# Side-chain swaps in a minibinder for S-adenosylmethionine decarboxylase

The starting design is an 80-residue helical minibinder that lays its second and third helices across a site built mostly of strands. Its target is the S-adenosylmethionine decarboxylase proenzyme from Pirellulaceae.

Target sequence: MLPPELSSVDSIVLPGTPILSVGSQWVIDAGGCDPERLRSISRIKSICDDVIESLGLQVIGQPATHQFDAPYGVTVLYLLSESHLACHTYPEHSLATFNFVCCRDEADWPWREQLSQRLGATFVSIRVLRRGVWTDAATGGAL

Starting binder: SAKERFLELIRRLEAEAIASLPSSVSFIFSSLAEEYARNADLVERLIEDEEAKRRRYRELLGLFEEFVEMARAYYERRRQ

All structures and binding effects here are computed, not measured. The binder's second helix runs from target Val22 past His88 to His93, while its third covers target Phe68, His66 and Leu79. Each step makes one swap in the incumbent, the best binder so far.

## Leucine in place of Val43

Binder Val43 only grazes target Tyr90. Could leucine boost binding?

No, predicted binding stays about level. Leucine rests against Tyr90, but binder Met70 loses target Leu79, perhaps offsetting the gain.

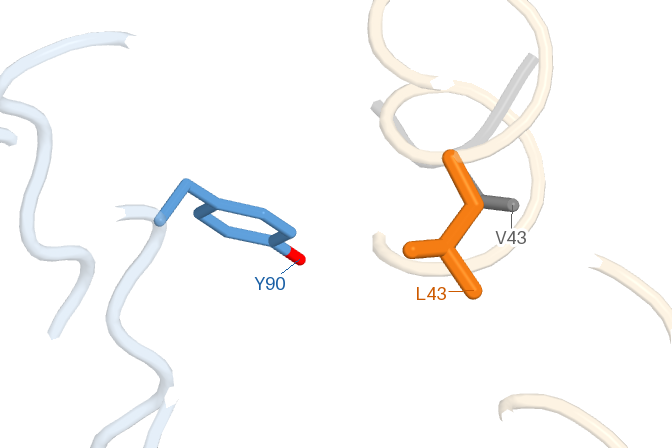
Leucine in place of Val43 beside Tyr90, with the old side chain gray, the new one orange and target residues blue. Only one of the repeated predictions is pictured each time, with dashes for its possible hydrogen bonds; the text follows the consensus of the predictions, so the two can differ.

## Alanine in place of Arg56

Binder Arg56 lies against target Phe68. Is it true that alanine would leave binding unaffected?

No, binding is predicted to drop, and the variant cannot be placed reliably. Arginine can lay its long chain and positive tip over an aromatic ring, which a methyl group probably cannot reach.

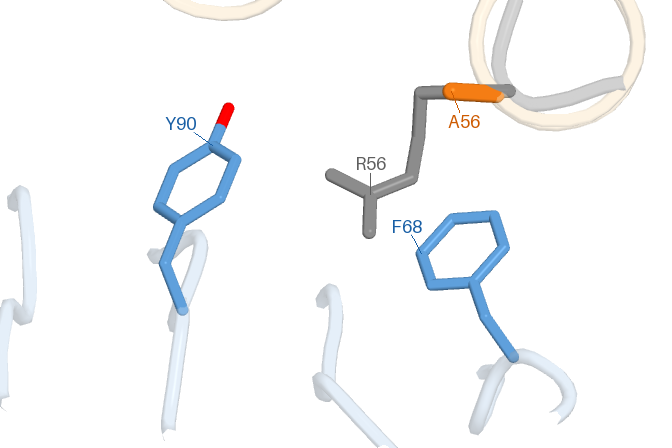
Alanine in place of Arg56, overlaid on the earlier design's pose, with target Phe68 and Tyr90.

## Arginine in place of Glu35

Binder Glu35 hydrogen-bonds to target His88 and touches Asn99. Is arginine favourable or unfavourable here?

Unfavourable, the prediction says. The binding geometry is uncertain, but a long, positive side chain may fit poorly against these polar strand residues.

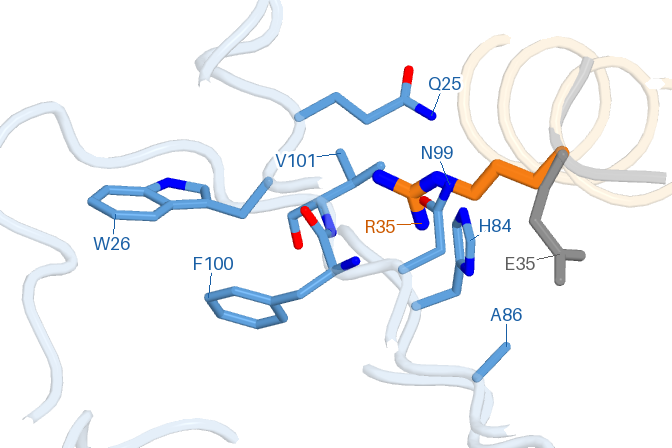
Arginine in place of Glu35, overlaid on the earlier design's pose, with target residues including His84, Ala86 and Asn99.

## Tyrosine in place of Phe27

Binder Phe27 sits against target Val22. How should the tyrosine variant rank against the incumbent?

About level in predicted binding. Tyrosine contacts target Val22 and Val101 and hydrogen-bonds to the backbone of Val22 and Glu82. Those bonds may only repay the cost of taking its hydroxyl out of water.

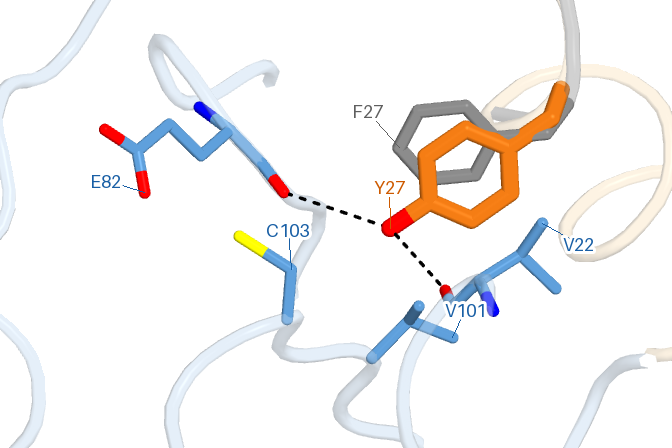
Tyrosine in place of Phe27, with target Val22, Glu82, Val101 and Cys103.

## Glutamine in place of Leu46

Binder Leu46 nestles against target Tyr90 and His93, with a backbone hydrogen bond to the latter. What does glutamine do to binding strength?

Predicted strength decreases, and no dependable pose emerges. A polar amide is probably a poorer partner for these rings than leucine's hydrocarbon branch.

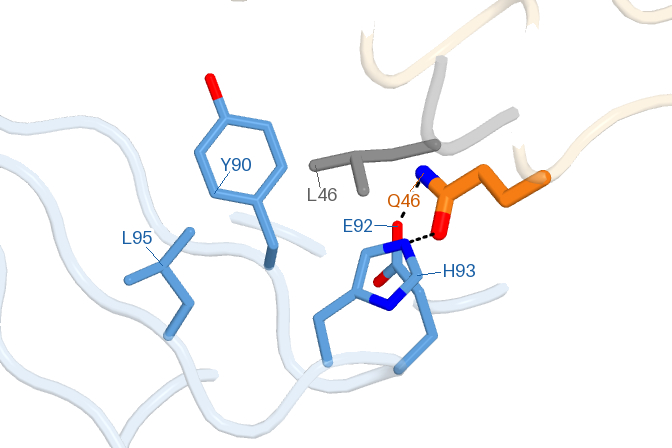
Glutamine in place of Leu46, with target Tyr90, Glu92, His93 and Leu95.

## Glutamate in place of Arg56

Binder Arg56 covers target Phe68. Does glutamate sacrifice binding strength?

Yes, strength is predicted to fall, with the docking left uncertain. Glutamate keeps some of arginine's length, but its negative charge is probably ill suited to an electron-rich ring face.

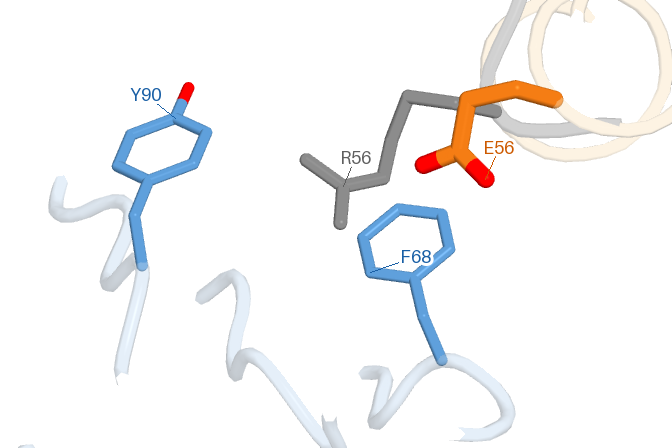
Glutamate in place of Arg56, with target Phe68 and Tyr90.

## Histidine in place of Glu35

Binder Glu35 meets target His88 and Asn99. Could histidine boost binding?

No, binding is expected to stay about level, although the variant's placement is too doubtful to read contacts from. The result hints that a negative charge is not essential here.

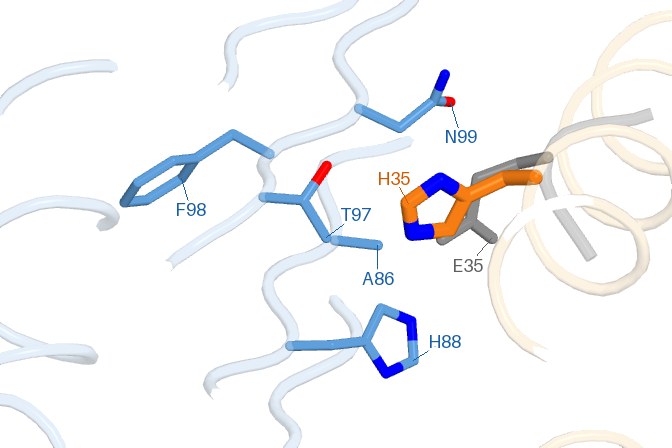
Histidine in place of Glu35, with target residues including His88, Thr97 and Asn99.

## Aspartate in place of Arg56

Binder Arg56 leans on target Phe68. Would binding be unaffected by aspartate?

No, modelled binding drops, and the complex has no trustworthy arrangement. Since alanine and both acids fare worse, the likely cause is the loss of arginine's reach, its positive charge, or both.

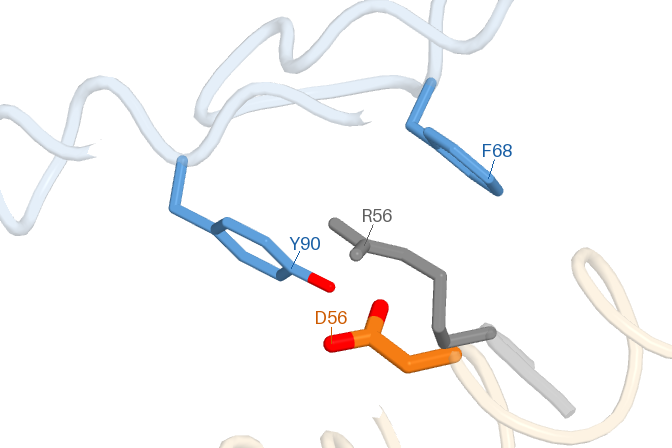
Aspartate in place of Arg56, with target Phe68 and Tyr90.

## Methionine in place of Glu59

Binder Glu59 hydrogen-bonds to target His66 and presses against both His66 and Phe68. Is methionine favourable or unfavourable?

Neither; it looks neutral in the prediction. Methionine touches both rings without the hydrogen bond, and binder Ile28 loses target His84. Covering the rings may matter more than the polar tip does.

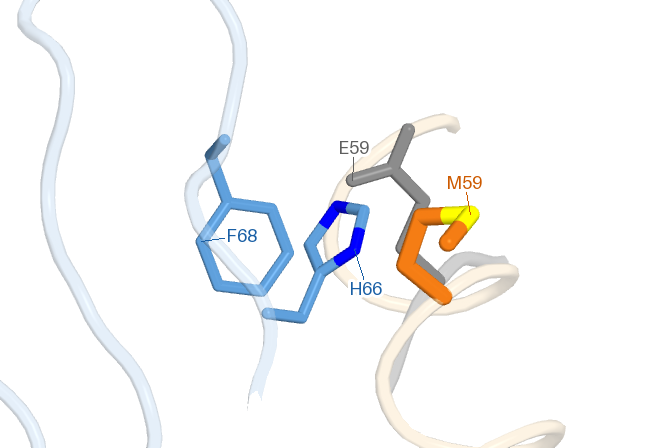
Methionine in place of Glu59, with target His66 and Phe68.

## Alanine in place of Phe67

Binder Phe67 spans target Leu77, Tyr78 and Leu79. Where should the alanine variant rank?

Roughly level with the incumbent in computed binding. Alanine keeps only Leu79, which binder Phe29 now also touches. That contact may help compensate for the missing ring.

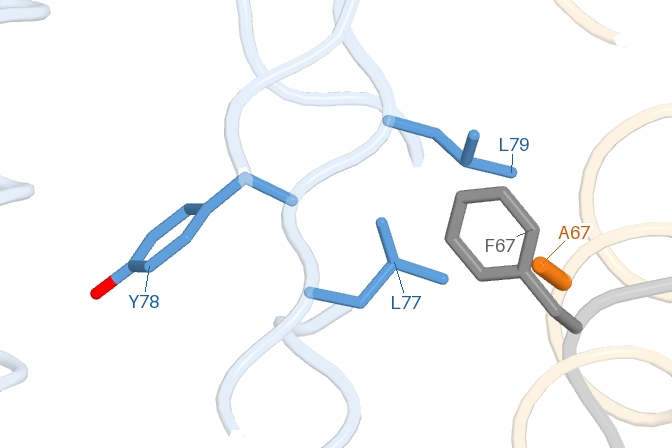
Alanine in place of Phe67, with target Leu77, Tyr78 and Leu79.

## Asparagine in place of Arg55

Binder Arg55 just brushes target Asp69. How does asparagine affect binding strength?

Predicted strength increases, and this variant becomes the incumbent. Asn55 makes no lasting contact with the target, so the contacts do not explain the gain.

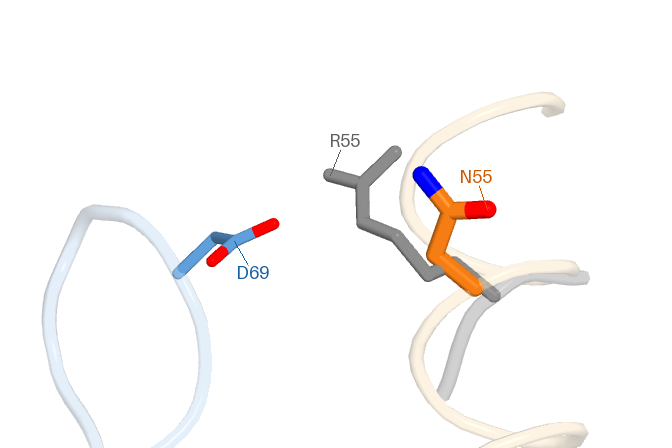
Asparagine in place of Arg55, with target Asp69.

## Alanine in place of Phe27, in the Asn55 design

In this incumbent, binder Phe27 rests on target Glu82. Does alanine sacrifice binding strength?

Yes, the prediction is for weaker binding, with no well-defined pose. Removing the ring probably leaves too little surface to hold this end of the second helix against the target.

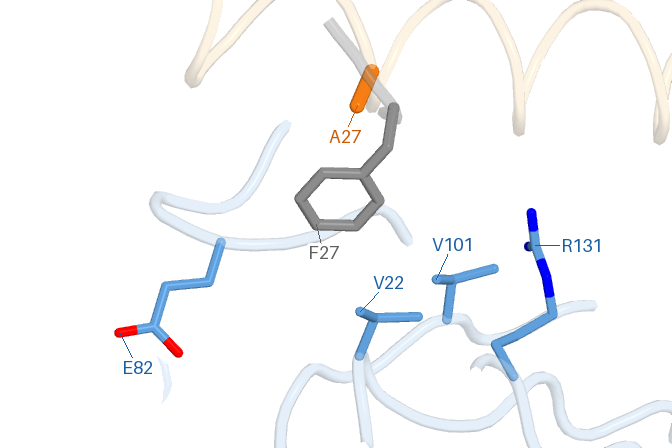
Alanine in place of Phe27, with target Val22, Glu82, Val101 and Arg131.

## Glutamine in place of Asn39

Binder Asn39 lies against target His88 and hydrogen-bonds to Tyr90. Could glutamine boost binding?

Yes, predicted binding rises greatly, and the swap is carried forward. Glutamine keeps both contacts and adds a hydrogen bond to target Thr97, while binder Glu35 moves its hydrogen bond from target His88 to Asn99. The extra methylene probably lets one amide bridge residues on neighbouring strands.

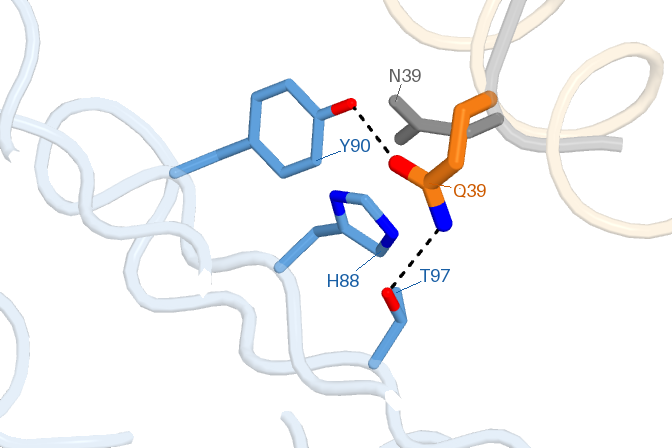
Glutamine in place of Asn39, with target His88, Tyr90 and Thr97.

## Glutamate in place of Phe27

Binder Phe27 now contacts target Val22, Val101 and Arg131. Is it true that glutamate would leave binding unaffected?

No, binding is expected to drop. Glutamate finds no stable partner, even with Arg131 nearby. The two valines probably suit a broad ring better than a charged group.

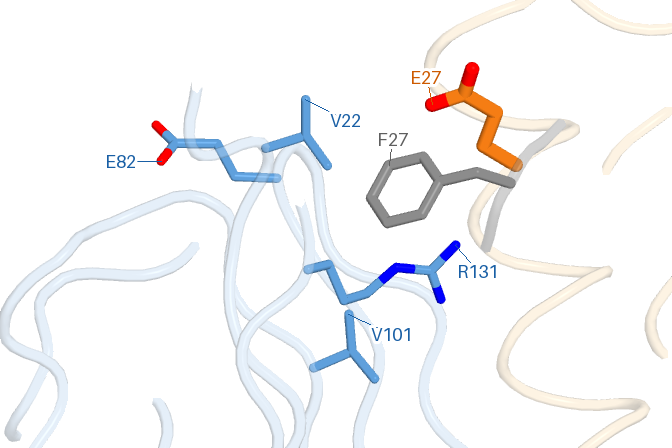
Glutamate in place of Phe27, with target Val22, Glu82, Val101 and Arg131.

## Aspartate in place of Glu35

Binder Glu35 now touches and hydrogen-bonds to target Asn99. Is aspartate favourable or unfavourable?

Favourable in the prediction, so it joins Asn55 and Gln39 in the incumbent. Aspartate hydrogen-bonds to target His88 and still touches Asn99. Binder Leu63 gains target Ala64 and Thr65, and binder Glu66 also reaches Ala64, though binder Ser31 loses a hydrogen bond to target Arg131. The shorter acid may fit better beside Gln39, letting the third helix settle closer.

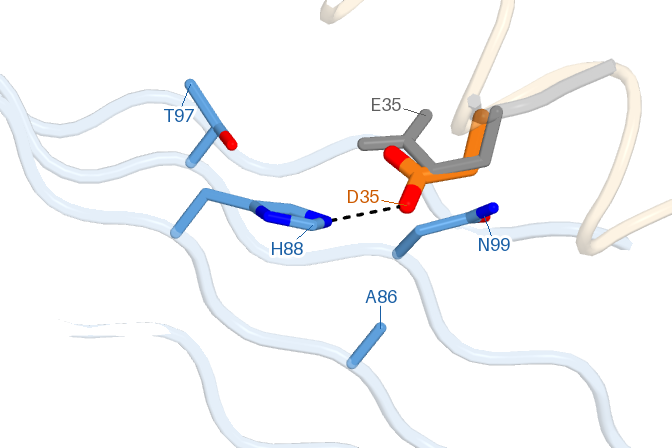
Aspartate in place of Glu35, with target Ala86, His88, Thr97 and Asn99.

## Arginine in place of Leu60

Binder Leu60 tucks against target Phe68 and Thr75. How should the arginine variant rank?

Far below the incumbent in predicted binding, and without a credible pose. Arginine suits target Phe68 from binder position 56, but here it probably forces a long, charged group into a snug, largely nonpolar space.

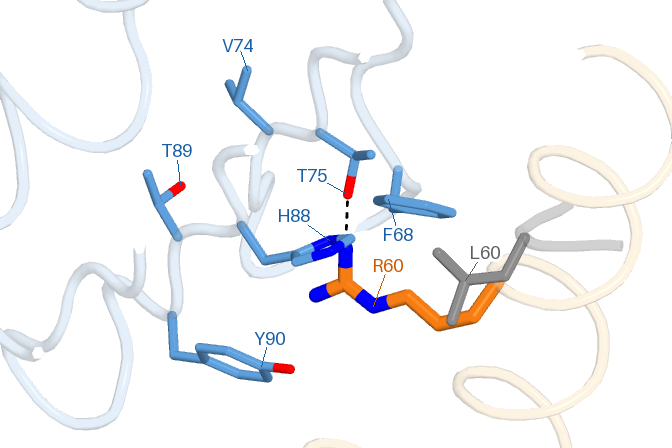
Arginine in place of Leu60, with target residues including Phe68, Thr75, His88 and Tyr90.

## Proline in place of Ser23

Binder Ser23 sits in a loop and has no persistent target contact. What impact does proline have on binding strength?

Predicted strength is essentially unaffected. Proline also stays clear of the target, and the loop apparently tolerates its stiffer backbone.

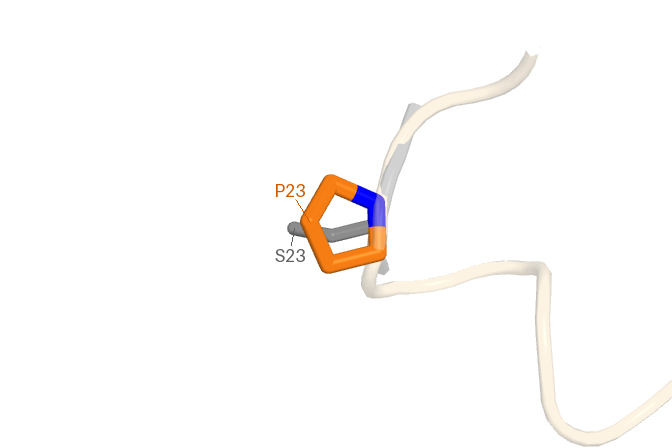
Proline in place of Ser23, with no target residue near enough to be drawn.

## Alanine in place of Phe27, in the Asp35 design

Here binder Phe27 lies on target Val101. Does alanine sacrifice binding strength in this setting?

Yes, computed strength falls. Alanine only skims target Arg131. Binder Ile28 and Leu63 gain target Leu79 and Leu77 respectively, but binder Leu60, Leu63 and Glu66 lose target Thr75, Thr65 and Ala64 respectively. The ring may help seat the whole binder, a role the improvements elsewhere do not replace.

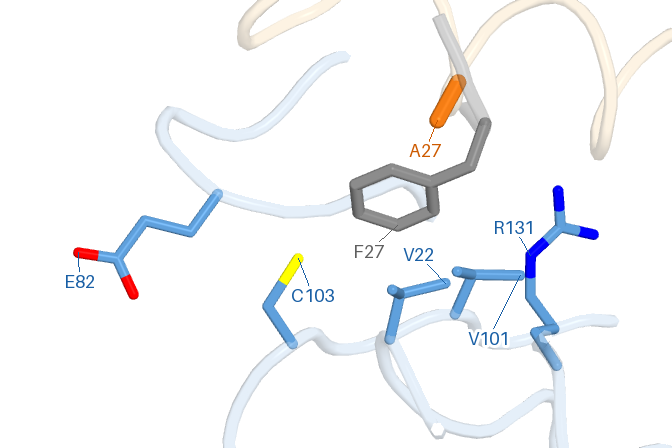
Alanine in place of Phe27, with target residues including Val22, Val101 and Arg131.

## The resulting design

The best design carries asparagine in place of Arg55, glutamine in place of Asn39 and aspartate in place of Glu35. It is predicted to bind far better than the start, with a confidently modelled interface.

Final binder: SAKERFLELIRRLEAEAIASLPSSVSFIFSSLAEDYARQADLVERLIEDEEAKRNRYRELLGLFEEFVEMARAYYERRRQ

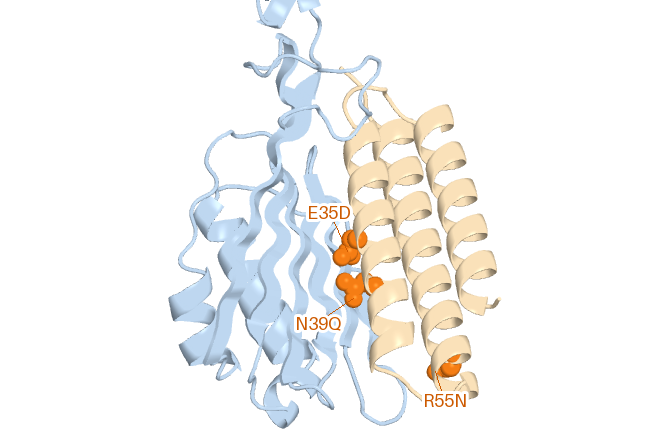
The whole final complex, with the target pale blue, the binder pale orange and the side chains that differ from the start as orange spheres.

## What this target wants from a binder

At the polar patch formed by target His88, Tyr90, Thr97 and Asn99, the predictions favour hydrogen-bonding side chains of well-matched length: glutamine at binder position 39 and, alongside it, aspartate at 35.

Around that patch, they favour an aromatic ring at binder position 27 near target Val22 and Val101, and leucine at 46 against target Tyr90 and His93. Target Phe68 is best served by arginine at binder position 56 and leucine at 60. Asparagine is preferred to arginine at 55, for reasons that remain unclear.

Binder positions 23, 43, 59 and 67 tolerate the swaps tried, so an extensive contact is not always an essential one. The predictions argue against alanine or glutamate at 27, arginine at 35, glutamine at 46, alanine or an acid at 56 and, most strongly, arginine at 60.